# Mutating a minibinder against phosphopantetheine adenylyltransferase

The surface this binder covers on bacterial phosphopantetheine adenylyltransferase is a largely hydrophobic helix face, next to loops that offer leucine, polar side chains and exposed backbone. The binder is a helical protein of 92 residues. Every structure and binding verdict here is computed rather than measured.

Target sequence: MKTALVPGSFDPITAGHVDIIKRAATLFDHVVVAVLTNSKKQPLFSTVERKELIRTSLEGVENVSVEAFDGLLMDIAKQKDAVAIVKGLRSVTDFEYEAAMSSMNQAIDPSIQTVFLQTDPALSFVSSSIVKEVAKYEALPENLVPPHVADALRAKFADK

Starting binder: SKKVKKLLKKVLKIKDRMIELAPKEGLEGSKYKKALKEGLEIVKELIKLAGGLDKLFKKVEKIFEKAGKDMEELQAAKTFIKYLLIQEKKEN

Predicted starting complex, target first:
């Protein structure tokens, strides 16, 4: 059984994340979506909210689980017996940085590889930060996030 | 502390330099190895000042929280510190 770890803050999950997770689910026997919780600032969504938003976004994908973790990525990967960490790449600049980090991770634990999936070019600009910024001004375009995530974003900013 | 923040800033600059050097000369390059050795010495001092690696990681978390750094930046900093320490053990 080959398990992959897809890590992130997912605050919130975006269409780009969904694409990468679904593609990872076709390559590995199981995918753990690892919600990293030790934040340097307050997230927009609680850990419970983020897990629920992710689960709903991935309905119909049978070999995916969602778990929250506090700690180092490589320790989490070892705890879950993952063979790979899967990351989406949006640009060449991202690749040089991520390749260096992957080399450092491989030196820490050679049994866990980093696998990069090229982000759909139509989604290359999508990040949780951009999505939150646009949603703040009630200008969230369609298809940047799943519909229920768009609703959750609108609800968060409606309190103003 | 102010001294821990200054030394951490130096380590992070060394991390950025090593990331730039890796594709140019590889991990066995002389500039890369020199930066690695320099970074390791600073990390040893940081561990001493903090009273251990676990305590250093907690201080790094607090510093990054106050500076508004994201989770990816925090993970990268901790990973780099751990990477430097692992490289020392391989040399010994």
């Amino acid at each position: 059984m080959k398990t992959a770890l897809v890590p992130g803050s997912f605050d919130p999950i975006t269409a780009g994340h969904v694409d990468i997770i679904k593609r990872a689910a076709t390559l590995f026997d199981h995918v753990v979506v690892a919600v990293l919780t030790n934040s340097k600032k307050q997230p927009l969504f609680s850990t419970v909210e983020r897990k629920e938003l992710i689960r709903t976004s991935l309905e119909g994908v049978e070999n995916v689980s969602v778990e929250a973790f506090d700690g180092l990525l490589m320790d989490i990967a070892k705890q879950k017996d993952a063979v790979a960490i899967v990351k989406g790449l949006r640009s060449v600049t991202d690749f040089e940085y991520e390749a260096a980090m992957s080399s450092m991770n491989q030196a820490i634990d050679p049994s866990i590889q980093t696998v990069f999936l090229q982000t759909d070019p139509a989604l290359s600009f999508v990040s949780s930060s951009i999505v939150k910024e646009v949603a703040k001004y009630e200008a969230l375009p369609e298809n940047l996030v799943p519909p229920h995530v768009a609703d959750a974003l609108r609800a968060k900013f409606a309190d103003k | 502390s102010k001294k821990v923040k200054k030394l951490l800033k130096k380590v992070l600059k060394i991390k950025d330099r090593m990331i730039e050097l890796a594709p140019k000369e590889g991990l066995e390059g002389s500039k890369y190895k020199k930066a690695l050795k320099e970074g390791l010495e600073i990390v040893k001092e940081l561990i001493k000042l903090a009273g251990g690696l676990d305590k250093l990681f907690k201080k790094v978390e607090k510093i990054f929280e106050k500076a508004g750094k994201d989770m990816e930046e925090l993970q990268a900093a901790k990973t780099f510190i751990k990477y430097l320490l692992i490289q020392e053990k391989k040399e010994n």

The binder's fourth helix makes most of the initial contacts. Its Ala76, Thr79, Phe80 and Tyr83 lie along the target helix bearing Met101, Met104 and Ala107, while its Met71, Gln75, Lys78 and Lys82 reach the region around the target's Leu36 and Leu72. Each mutant is made from the current lead, the best design up to that point, and compared with it.

## Y83F

Applied to the starting design, Y83F is predicted to be binding-neutral. The binder's Tyr83, in helix 4, rests against the target's Met104 and Ala107, and phenylalanine does the same. The hydroxyl therefore seems dispensable as long as the ring remains. Tyrosine stays.

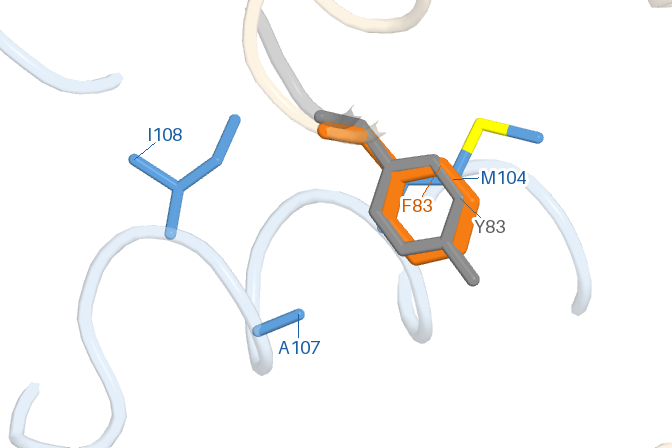
Y83F near the target's Met104, Ala107 and Ile108, with the old side chain gray, the new one orange and target residues blue. Each close-up shows one of several predicted models, with close polar atoms joined by dashes; the text follows the consensus of the predictions, so the two can differ.

## F80R

When F80R is introduced, the modelled complex is much weaker. The binder's Phe80, a turn earlier in the same helix, lies against the target's Met104, but the arginine mutant has no reliable bound arrangement. A charged group is probably a poor substitute for a ring on this greasy surface, and the mutation is dropped.

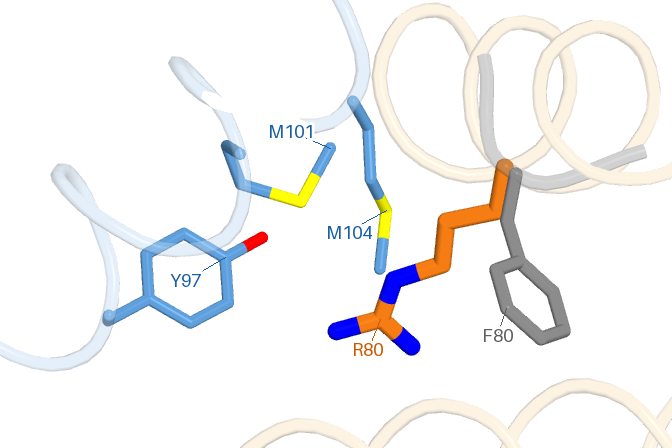
F80R, overlaid on the earlier design's pose, with the target's Tyr97, Met101 and Met104.

## L27M

L27M makes the design a stronger predicted binder. Leu27, in a binder loop, has no consistent contact with the target, whereas methionine reaches the target's Ala100 and Ser103. Its longer, flexible chain plausibly closes a gap that leucine cannot. The binder's Glu65 also picks up a contact with the target's Lys41. This mutant becomes the current lead.

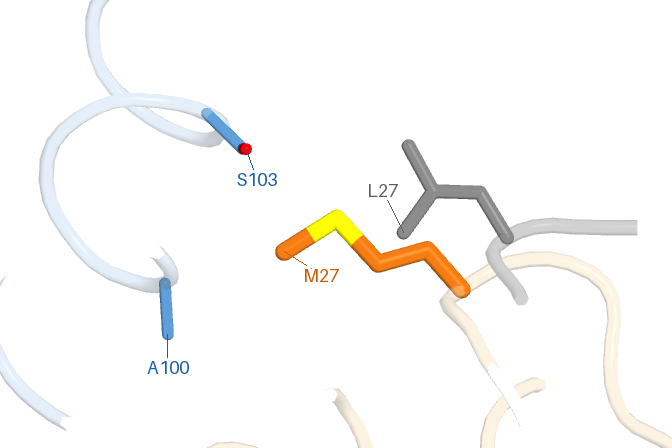
L27M with the target's Ala100 and Ser103.

## F57M

The binder bearing F57M performs like the current lead in the predictions. Neither phenylalanine nor methionine at this helix 3 position keeps in touch with the target, so exchanging one hydrophobic residue for another may matter little. Phe57 is retained.

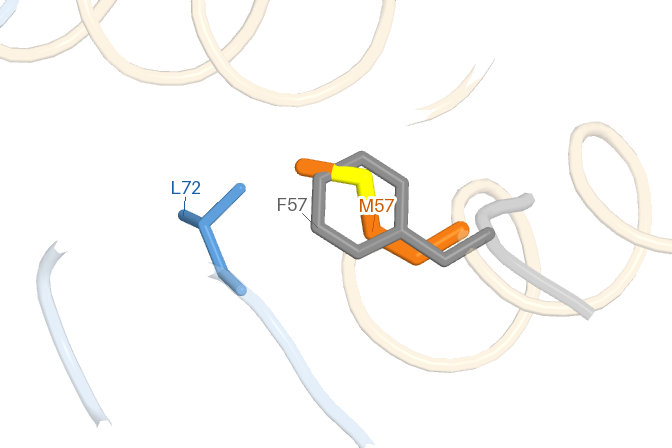
F57M with the target's Leu72.

## D70I

Swapping in D70I is expected to give a weaker binder. The binder's Asp70 sits in the loop just before helix 4, and neither it nor isoleucine contacts the target consistently. The contacts offer no explanation, though aspartate often stabilizes the start of a helix and may do so here. Asp70 stays.

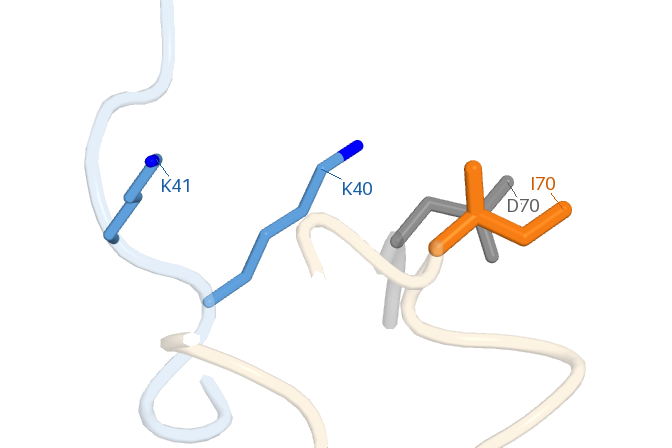
D70I with the target's Lys40 and Lys41.

## F80L

Applied to the current lead, F80L disfavors predicted binding. Leucine still meets the target's Met104, although the binder's Glu65 loses the target's Lys41. Hydrophobicity alone appears insufficient, perhaps because a flat ring covers the methionine better than a smaller, branched chain. Phe80 is kept.

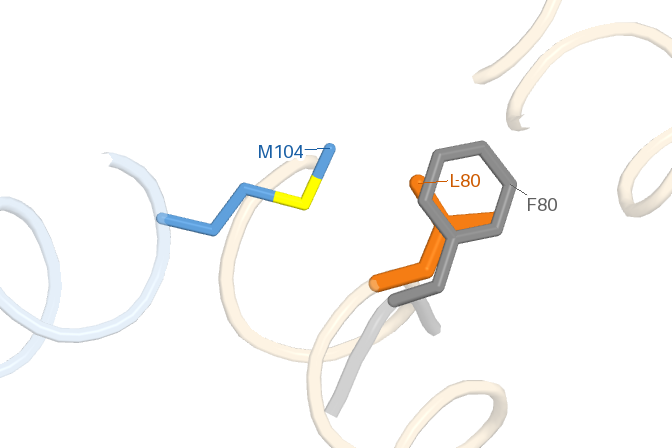
F80L with the target's Met104.

## Q75K

With Q75K introduced, the predicted complex is far weaker. The binder's Gln75, in helix 4, nestles against the target's Leu36 and Leu72 and hydrogen-bonds to the backbone of Gly71 and Leu73. The lysine mutant cannot be placed on the target with confidence. An amide can both donate and accept hydrogen bonds, while lysine only donates and brings a charge, which likely explains the loss. Glutamine remains.

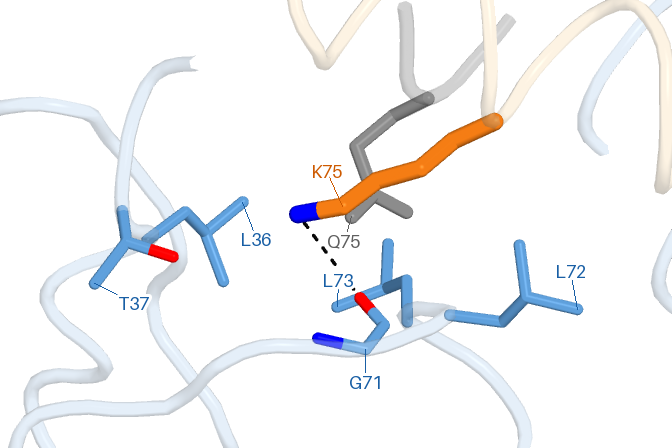
Q75K among the target's Leu36, Thr37, Gly71, Leu72 and Leu73.

## I86V

I86V leaves the binder with stronger predicted affinity. Ile86, late in the binder's helix 4, only grazes the target's Ala107 and Ile108, whereas valine settles against Ile108. Removing one carbon may allow a closer fit. The contact between the binder's Glu65 and the target's Lys41 disappears, suggesting it is not essential. I86V joins L27M in the current lead.

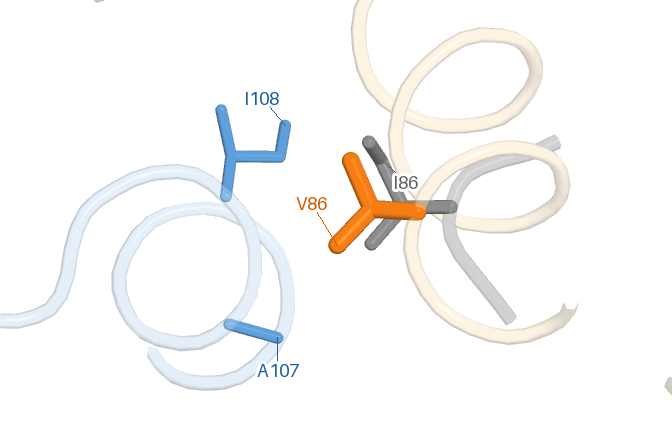
I86V with the target's Ala107 and Ile108.

## K15M

The binder bearing K15M falls far short of the current lead in the predictions. Lys15, in the binder's helix 1, has no lasting target contact, yet the mutant yields no trustworthy model of the complex. The contacts do not account for this. Lys15 is retained.

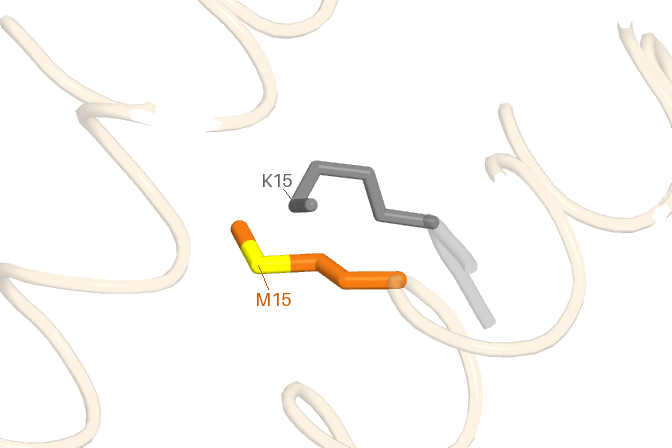
K15M, overlaid on the earlier design's pose, with no target residue near enough to draw.

## K78M

Swapping in K78M should, by prediction, give a stronger binder. Both lysine and methionine at this helix 4 position lean on the target's Leu72. Methionine offers similar reach without the charge, probably a better match for leucine. The gain comes even though the binder's Lys82 loses its salt bridge to the target's Asp75. K78M is carried forward with L27M and I86V.

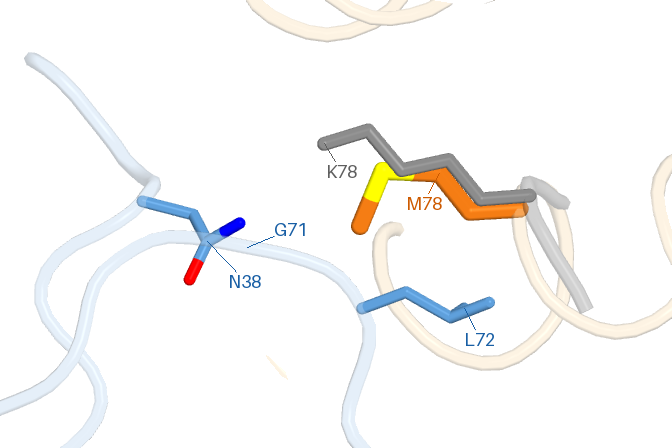
K78M with the target's Asn38, Gly71 and Leu72.

## K15F

Applied to the current lead, K15F strongly disfavors predicted binding. The binder's Lys15 has no regular target contact to lose, but with phenylalanine there the complex cannot be modelled reliably. An indirect effect on the binder's own structure is possible, though the contacts do not show a cause. The mutation is discarded.

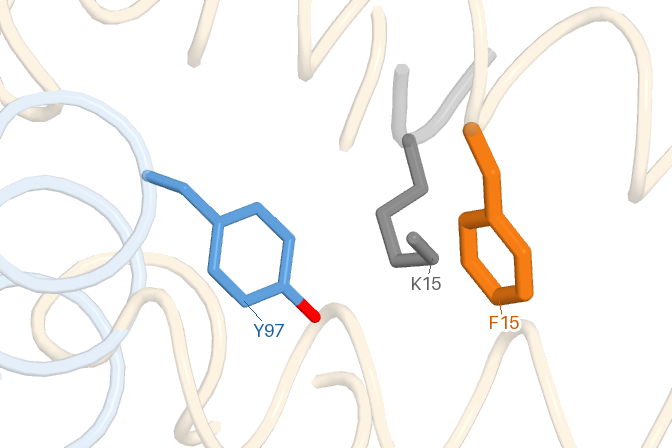
K15F, overlaid on the earlier design's pose, with the target's Tyr97.

## M27E

When M27E is introduced, the modelled complex is about as tight as before. The binder's Met27 lies against the target's Ala100 and Ser103, and glutamate replaces that packing with a hydrogen bond to Ser103. The binder's Met71 also loses the target's Ser39. Reaching the target may matter more at position 27 than the kind of contact made. Methionine stays.

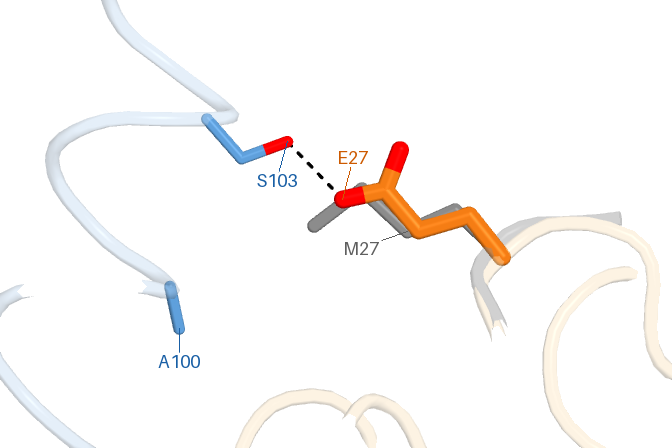
M27E with the target's Ala100 and Ser103.

## Y83D

Y83D leaves a much weaker predicted binder. In the current lead, the binder's Tyr83 spans the target's Met104, Ala107 and Ile108, while the aspartate mutant finds no dependable binding position. Since phenylalanine is tolerated, the likely problem is trading a broad ring for a short, charged group on a nonpolar patch. Tyr83 is kept.

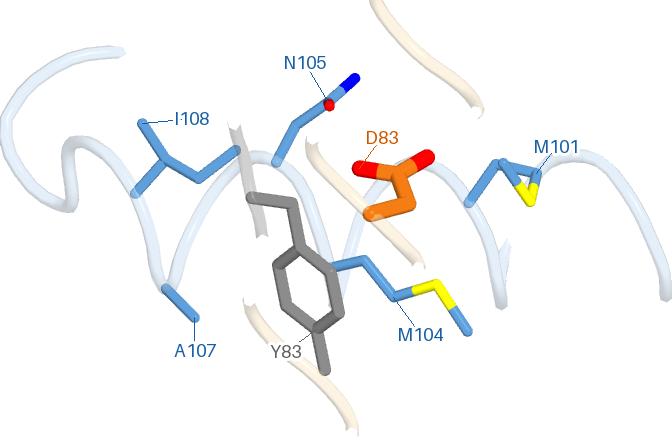
Y83D with the target's Met101, Met104, Asn105, Ala107 and Ile108.

## K15M

The binder bearing K15M, this time alongside K78M, is predicted to perform like the current lead. Neither lysine nor methionine at this helix 1 position engages the target steadily. The contrast with the earlier K15M mutant could reflect the changed background or variability in the predictions, so lysine cannot be called indispensable. With no gain from replacing it, it stays.

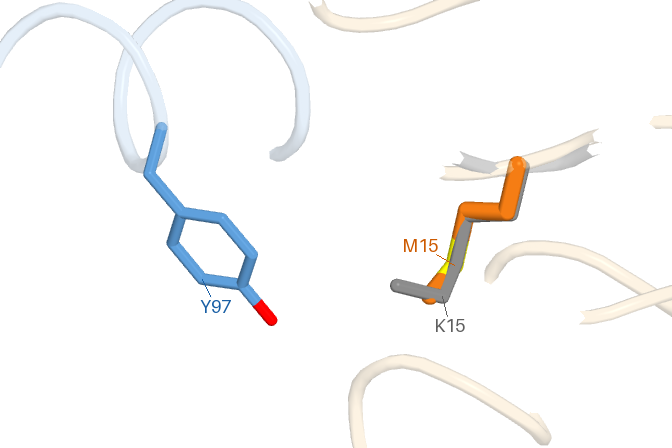
K15M with the target's Tyr97.

## M78V

Swapping in M78V is expected to weaken binding greatly. Valine still touches the target's Leu72, and the binder's Gln75 gains a contact there too. However, the binder's Met71 and Leu74 lose the target's Thr37 and Asn38, respectively, and its Glu61 moves away from the target's like-charged Asp70. Valine is shorter than lysine or methionine and less suited to helices, so it may shift how helix 4 sits. Met78 remains.

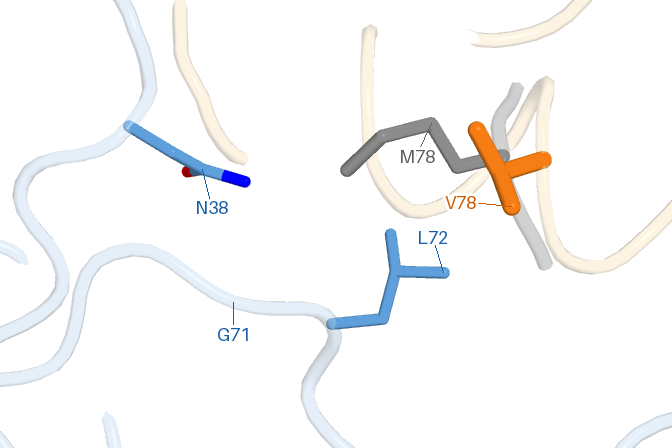
M78V with the target's Asn38, Gly71 and Leu72.

## F80W

Applied to the current lead, F80W is predicted to disfavor binding. Tryptophan keeps the contact with the target's Met104 but adds no new partner. With both a smaller and a larger hydrophobic residue faring worse, the site seems to suit phenylalanine's size and shape. Phe80 is retained.

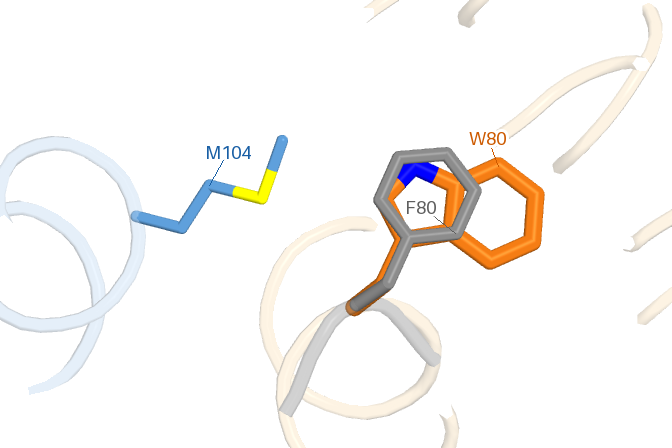
F80W with the target's Met104.

## I19P

Once I19P is introduced, the computed complex is weaker. The binder's Ile19, in helix 1, sits against the target's Tyr97 and Ala100. Proline loses both and probably distorts the helix, since it lacks a backbone NH.

Other contacts shift as well. The binder's Met27, Glu65 and Tyr83 lose the target's Ser103, Lys40 and Ile108, respectively. New backbone hydrogen bonds from the binder's Met71 and Glu72 to the target's Ser39 and Tyr97 apparently do not compensate, nor does the binder's Gln75 packing against the target's Leu73. Isoleucine stays.

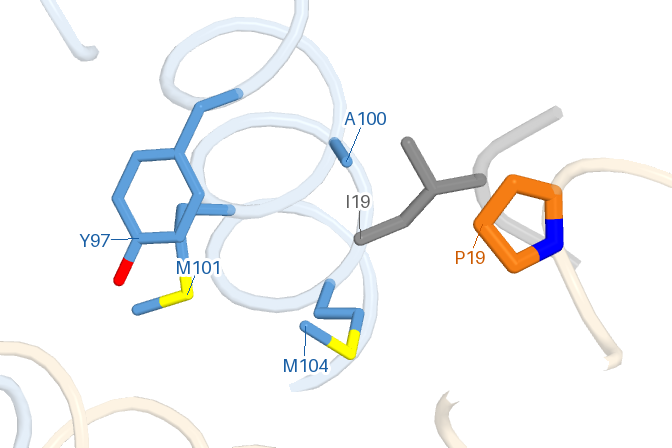
I19P with the target's Tyr97, Ala100, Met101 and Met104.

## Y32W

Y32W leaves an equally good binder by prediction. Either ring at this helix 2 position only brushes the target's Met104, so the extra bulk seems to add little. The binder's Gln75 gains packing with the target's Leu73, and its Glu72 moves away from the target's like-charged Glu98, without a net benefit. Tyr32 is kept.

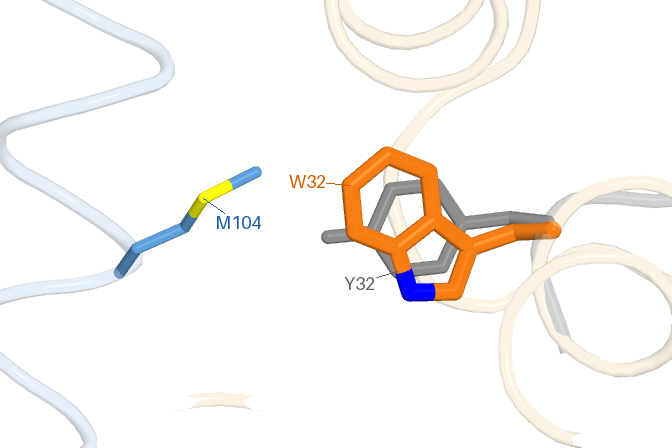
Y32W with the target's Met104.

## What this target wants from a binder

The best design combines L27M, K78M and I86V. It is predicted to bind far better than the starting design, with a confidently modelled interface.

Final binder: SKKVKKLLKKVLKIKDRMIELAPKEGMEGSKYKKALKEGLEIVKELIKLAGGLDKLFKKVEKIFEKAGKDMEELQAAMTFIKYLLVQEKKEN

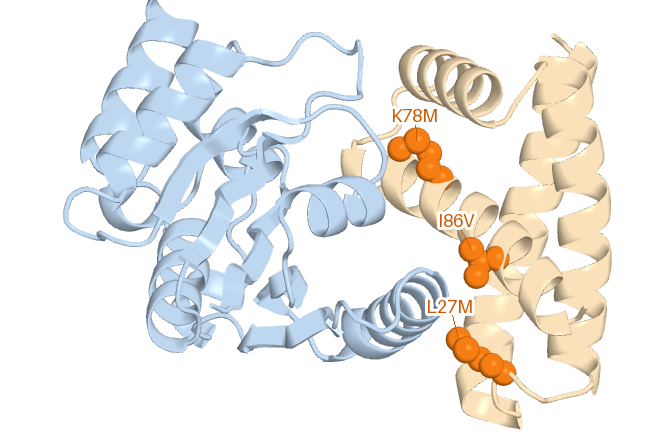
The final complex, with the target pale blue, the binder pale orange and the mutated side chains as orange spheres.

The predictions favor a binder whose fourth helix lays well-fitted, mostly nonpolar side chains along the target's Met101, Met104, Ala107 and Ile108. On the binder, that means phenylalanine at 80, tyrosine or phenylalanine at 83, and valine rather than isoleucine at 86. Around the target's Leu36 and Leu72, they favor glutamine at binder position 75 for backbone hydrogen bonds, and a long, uncharged chain such as methionine at 78.

Outside that helix, the preference is for isoleucine at binder position 19, against the target's Tyr97 and Ala100, and for methionine or glutamate at 27, reaching the target's Ser103. The binder's Met71, Ala76, Thr79 and Lys82 also contribute contacts, but their preferences are untested.

The predictions argue against putting arginine, lysine or aspartate at binder positions 80, 75 and 83, respectively. They also disfavor resizing Phe80, shortening Met78 to valine and placing proline in the first helix at 19. Even binder residues without steady target contacts deserve care, since isoleucine at 70 and phenylalanine at 15 both lower predicted binding.